Engineer: The target is a bacterial glutathione peroxidase: MPLPDLTLQRLDGTPYPLTQLAGKVVLVVNVASRCGFTPQYEGLETLYRELGPKGLVILGFPCNQFGQQEPGDADEIARFCSLDYPVTFPIMAKCDVNGEHAHPFYQWLKQQKPGFLGLENVKWNFTKFLIDRDGNVVERFAPQAKPESLAEQIREML

The starting nanobody, numbered sequentially like the target, is: EVQLVESGGRLVRTGGSLRLSCAASGFTFSIFEMGWFRQAPGKEREVVAAIDVSGGTTTHASFVKGRFTISRDNAKNTVYLQMNSLKPEDTAVYYCAATSPDEDTSSEDGAYWGQGTQVTVSS

The predicted pose of the binder on its target:
Amino acid sequence: MPLPDLTLQRLDGTPYPLTQLAGKVVLVVNVASRCGFTPQYEGLETLYRELGPKGLVILGFPCNQFGQQEPGDADEIARFCSLDYPVTFPIMAKCDVNGEHAHPFYQWLKQQKPGFLGLENVKWNFTKFLIDRDGNVVERFAPQAKPESLAEQIREML
Amino acid sequence: EVQLVESGGRLVRTGGSLRLSCAASGFTFSIFEMGWFRQAPGKEREVVAAIDVSGGTTTHASFVKGRFTISRDNAKNTVYLQMNSLKPEDTAVYYCAATSPDEDTSSEDGAYWGQGTQVTVSS
């Protein structure tokens, strides 16, 4: 299934057209700087450094909808992602993932891969969606699924 | 000990109605999402319907849409499936399932299951 015709906004305001993801394996994660799962930034960066050259893209979407754990503006988030957890994978502008103002990309992700019971809404920080090279959303992972535990499945898709 | 106990499955005629119940114990029912699955002979288990913690959001599989309705009563720790306009292809074992919203996954990891109740729809 093809990716939707969307252009994302990076944290610094510059555009990121989804056409840049053509042929890539994509891991999409809603992130927060004040969550118990925030140390997963380290595992995400490790995964990206190893598998990025082989075709993995990781997209981080800061989101304040779960426990209000991402309250900062773009500058605060940028400092966090460069100083506290230095990451090189793309970080997008802060957005909603649920509700009337949910980002269209997340509306598409949720529809493509609902939770186990078929309910769509994202339920916590560090929920992960995995997209294959053909643009199919193949799995949705709970926050408890550490980035390093996904490595073998991602290697098989590259 | 977590327990989910389905009841209400029986033999009914085509066009009939049936209500299934699933009584839950051993966990805080009001913070779990609930669902119904079914497994017909020789087929894989498939989701039928699901309901969020408050009962405000439900989903139904396309093959039962308009005929089946999921609901819950948090005071009684019970989830229901109202089955109307039953067809022979609805014949299956129906299973109740529970999962925490904090385990936001597409797999059944961490889900709790009941033992099932048999529904048989005759011509």

Analyst: All structures and binding effects here are computed, not measured, and may be mistaken.

Engineer: What does E33M/S106H do? The binder's Glu33 touches target Leu119 and forms a salt bridge with Lys123, while its Ser106 meets target Lys113 and hydrogen-bonds to the Arg140 backbone.

Analyst: Predicted affinity decreases sharply. No reliable bound structure emerges. Losing the charge pair or crowding the serine's site could each be responsible.

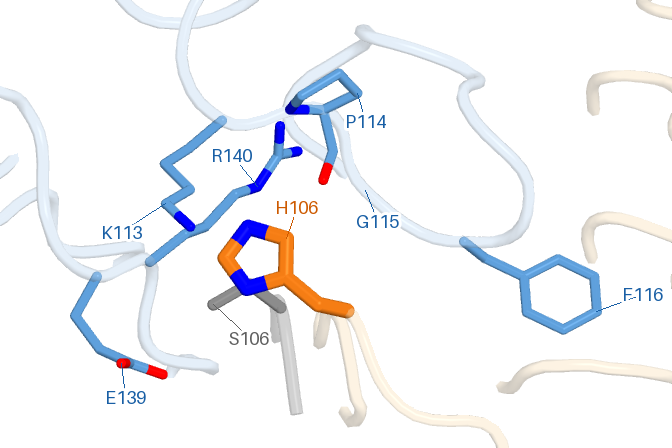
S106H, with the old side chain gray, the new one orange, and target residues including Lys113 and Arg140 blue. Throughout, dashed lines are the polar contacts of just the one model drawn; a bond that most other predictions lack is treated as absent in the text.

Engineer: And T57F/T105W/E108F? Thr57 grazes target Leu119, Thr105 hydrogen-bonds to the target backbone at Phe116 and Arg140, and Glu108 rests against Phe116.

Analyst: This mutant is predicted to weaken binding greatly, and its placement is uncertain. Tryptophan may be too bulky where the backbones meet, though any of the three could contribute.

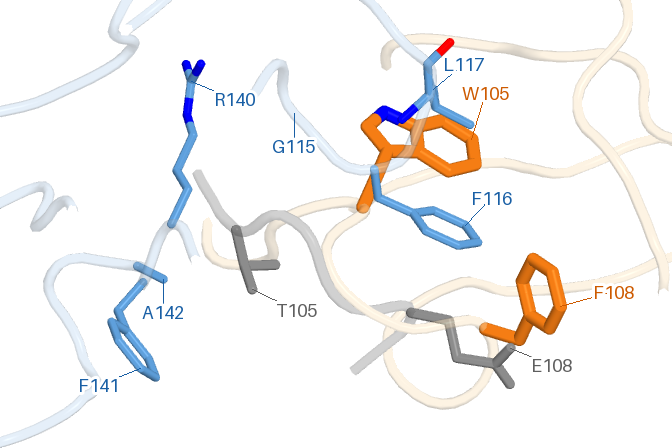
T105W/E108F overlaid on the earlier pose, near target Phe116 and Arg140.

Engineer: What about S106N/A111R? Ser106 holds the target's Arg140 backbone, and Ala111 touches its Phe116.

Analyst: Computed binding goes down. Arg111 still touches Phe116, but Asn106 trades Arg140 for target Glu139, and binder Asp104 loses its bonds to target Lys123 and Thr127. That suggests the binder's CDR3 loop is displaced.

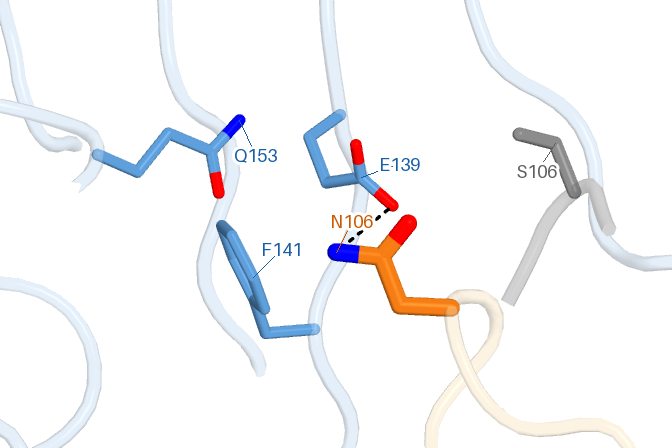
S106N near target Glu139 and Phe141, with the old binder overlaid on the new pose.

Engineer: How does T57V/E108Y fare? Thr57 is on the fringe of target Leu119, and Glu108 lies against target Phe116.

Analyst: It is expected to hurt. Both new residues keep the same partners, so local contacts explain little. The cost may lie in binder Asp104 losing its salt bridge to target Lys123.

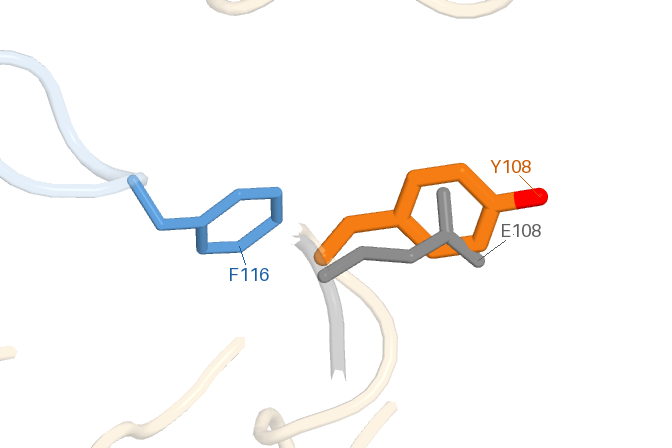
E108Y beside target Phe116.

Engineer: E33D/T105L shortens the acid paired with target Lys123 and replaces the threonine bonded to target Phe116 and Arg140. What happens?

Analyst: It is predicted to impair binding severely, leaving no dependable pose. Leucine adds bulk and lacks threonine's hydroxyl, but its effect cannot be separated from the shorter acid's.

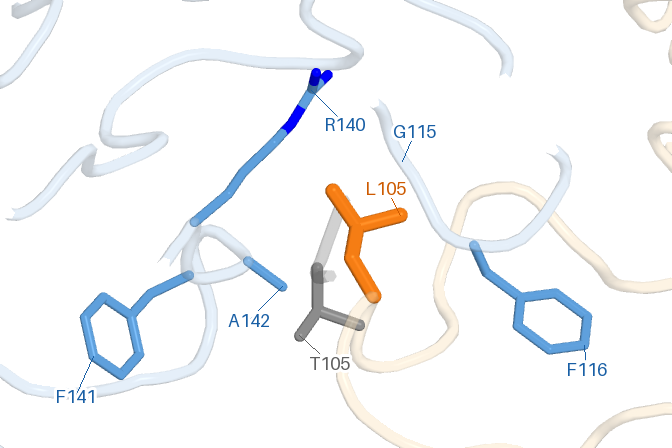
T105L among target Phe116, Arg140 and Ala142.

Engineer: And D102L/S107V? Asp102 makes a backbone hydrogen bond to target Gln144, while Ser107 only brushes target Phe116 and Glu139.

Analyst: Predicted affinity increases, making this the best design so far, and both mutations carry forward. Leu102 keeps the bond and now lies against target Trp124, while Val107 stays peripheral. Covering that aromatic ring plausibly outweighs the hydrogen bonds binder Asp104 loses.

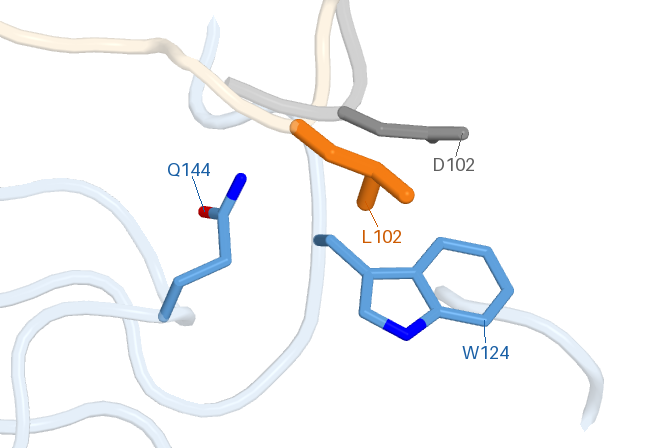
D102L with target Trp124 and Gln144.

Engineer: From there, what does E103G/E108M do? Glu103 skims target Ala142 and Gln144, and Glu108 contacts target Phe116.

Analyst: Computed binding goes down steeply. Met108 still meets Phe116, and binder Leu102 even gains the target's Phe37, so the contacts offer no clear explanation. Glycine might make the loop too flexible.

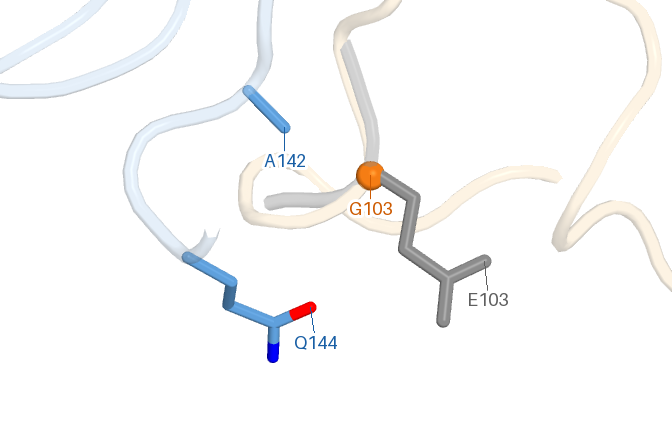
E103G near target Ala142 and Gln144.

Engineer: What about E103S/T105S? Glu103 has only those glancing contacts, while Thr105 touches target Ala142 and pairs with the backbone of target Phe116.

Analyst: This is predicted to strengthen binding greatly, and it becomes the best design so far. Ser105 keeps the backbone bond, Ser103 hardly touches the target, and binder Asp104 regains hydrogen bonds to target Lys123 and Thr127. Smaller neighbours may let that aspartate settle, though neither serine can be credited alone.

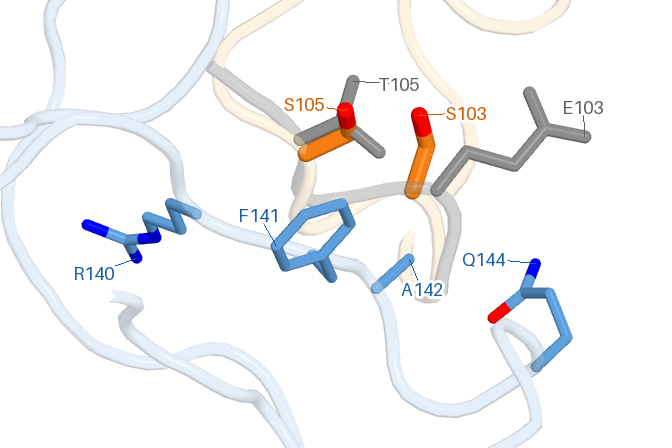
E103S/T105S beside target Arg140, Phe141, Ala142 and Gln144.

Engineer: How does E33M/E108S compare with that? Glu33 pairs with target Lys123, and Glu108 leans on target Phe116.

Analyst: It is expected to hurt badly, and no trustworthy complex results. Both mutants containing Met33 have fared poorly, which suggests the charge matters, although each carries another mutation.

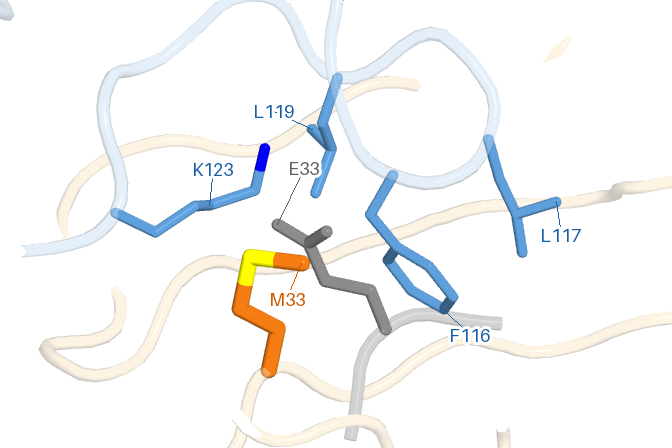
E33M near target Leu119 and Lys123.

Engineer: And E33D/G55P/P101I? Glu33 contacts target Leu119 and Lys123, Gly55 has no lasting contact, and Pro101 just reaches that lysine.

Analyst: Computed binding goes up, so all three join the best design so far. Asp33 keeps the salt bridge, Ile101 lies against target Lys123 and Trp124, and Pro55 stays clear. Binder Asp52 gains a salt bridge to Lys123 as Asp104 loses its own. The added nonpolar contact may be what helps. Since Asp33 is tolerated here, leucine becomes the likelier problem in E33D/T105L.

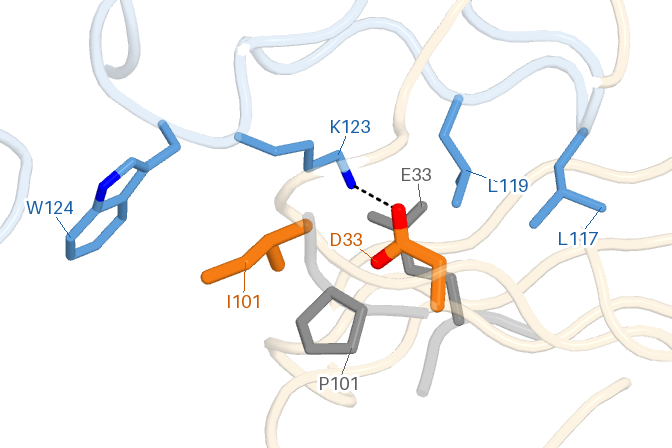
E33D/P101I with target Leu119, Lys123 and Trp124.

Engineer: What does D33M/I101F do? Both old residues touch target Lys123, with Asp33 pairing with its charge and Ile101 also reaching target Trp124.

Analyst: Predicted affinity decreases markedly. Phe101 keeps the same partners, and Met33 touches the lysine but cannot balance its charge. Met33 also reaches target Phe116, which binder Phe37 and Glu108 no longer contact. Nonpolar contact seems a poor substitute for the acid, though the larger ring may share the blame.

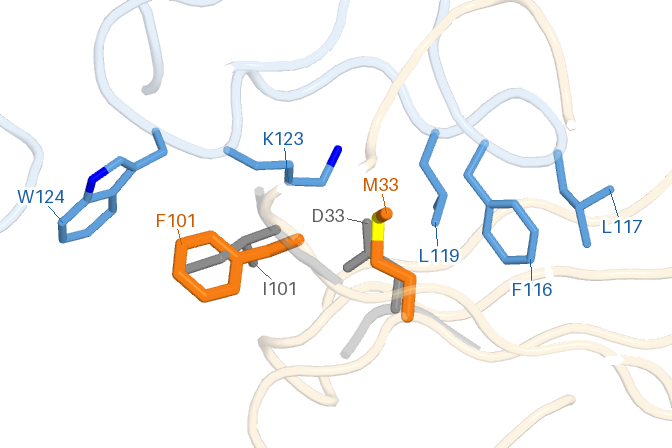
D33M/I101F with target Phe116, Lys123 and Trp124.

Engineer: What about G35A/T58F? Gly35 and Thr58 make only faint contact with target Leu117 and Leu119, respectively.

Analyst: The pair is predicted to impair binding substantially. Phe58 stays marginal, while Ala35 meets target Phe116 and the binder's Phe37 loses it. Even one added methyl group may crowd the space that holds this ring.

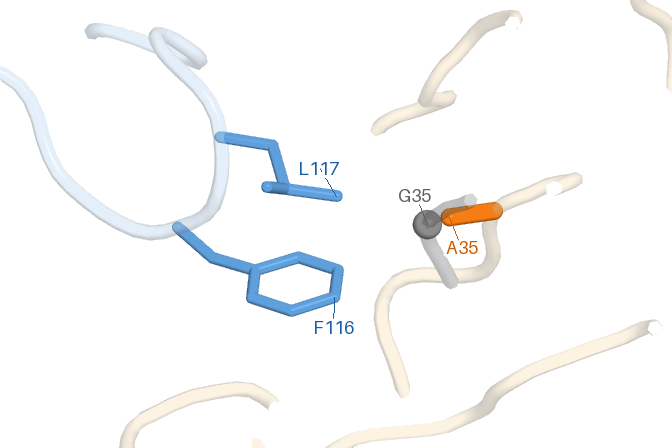
G35A beside target Phe116 and Leu117.

Engineer: And A97F/I101Q? Ala97 scarcely reaches target Leu117, and Ile101 sits against target Lys123 and Trp124.

Analyst: Computed binding goes far down, with no pose reliable enough to interpret. Phenylalanine may not fit in alanine's space, and polar glutamine may suit Trp124 less well.

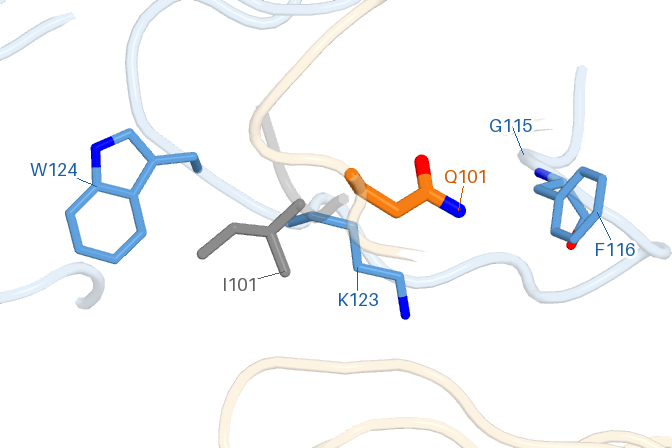
I101Q near target Lys123 and Trp124.

Engineer: How does D104V/S105F fare? Asp104 has a salt bridge to target Arg140 and a backbone bond to Ala142. Ser105 bonds to the target's Phe116 backbone and touches its Phe141 and Ala142.

Analyst: It is predicted to weaken binding considerably. Val104 merely grazes Ala142, and Phe105 has no stable contact. This stretch appears to lift away, consistent with the earlier mutants carrying bulk at position 105, though the lost charge could matter as much.

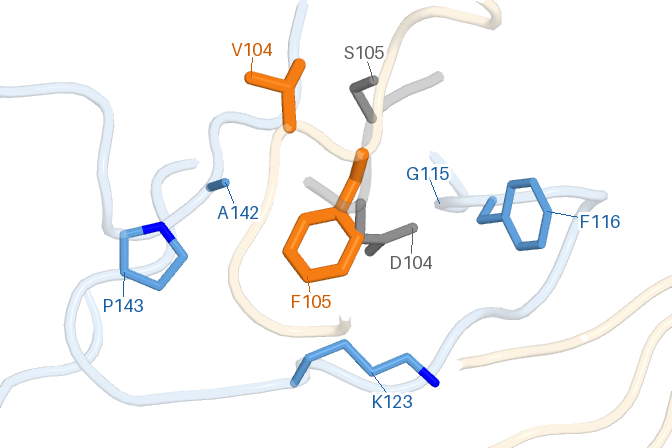
D104V/S105F near target Phe116 and Ala142, with the old binder overlaid on the new pose.

Engineer: What happens with M34F/D52V/T99V? Met34 brushes target Leu117, Asp52 pairs with target Lys123, and Thr99 contacts target Phe116 and Leu117.

Analyst: Predicted affinity decreases greatly. Val52 touches target Leu119 but gives up the salt bridge, Val99 keeps only Leu117, and Phe34 remains peripheral. Binder Asp104 also loses its backbone bond to target Ala142. Removing the acid is a plausible cause, but it is not isolated.

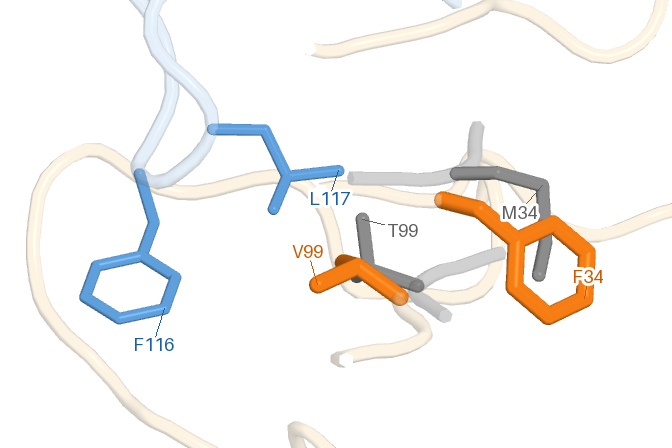
M34F/T99V beside target Phe116 and Leu117.

Engineer: Which design is best overall?

Analyst: The one carrying E33D/G55P/P101I/D102L/E103S/T105S/S107V. Its predicted binding is far stronger than the starting nanobody's, and its interface is modelled with confidence: EVQLVESGGRLVRTGGSLRLSCAASGFTFSIFDMGWFRQAPGKEREVVAAIDVSPGTTTHASFVKGRFTISRDNAKNTVYLQMNSLKPEDTAVYYCAATSILSDSSVEDGAYWGQGTQVTVSS

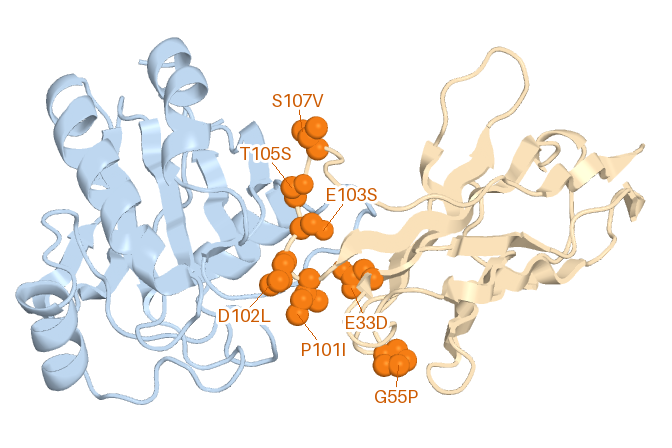
The whole final complex, with the target pale blue, the binder pale orange, and side chains that differ from the start as orange spheres.

Engineer: So what does this target want from a binder?

Analyst: The predictions favor a snug surface around the target's hydrophobic Phe116, Leu117 and Leu119, supplied by binder Phe37, Val47, Ala50, Thr59, Thr99, Glu108, Ala111 and Trp113. They also favor acids at binder positions 33 and 52 for target Lys123, and at 104 for target Arg140. Aliphatic side chains at 101 and 102 suit target Trp124, while small polar residues at 105 and 106 suit the close backbone pairing with target Phe116 and Arg140.

They disfavor mutants that remove those acids, add bulk at binder positions 35, 97, 105 or 106, or replace Glu108. Because every mutant combines mutations, each preference for a single position remains an inference.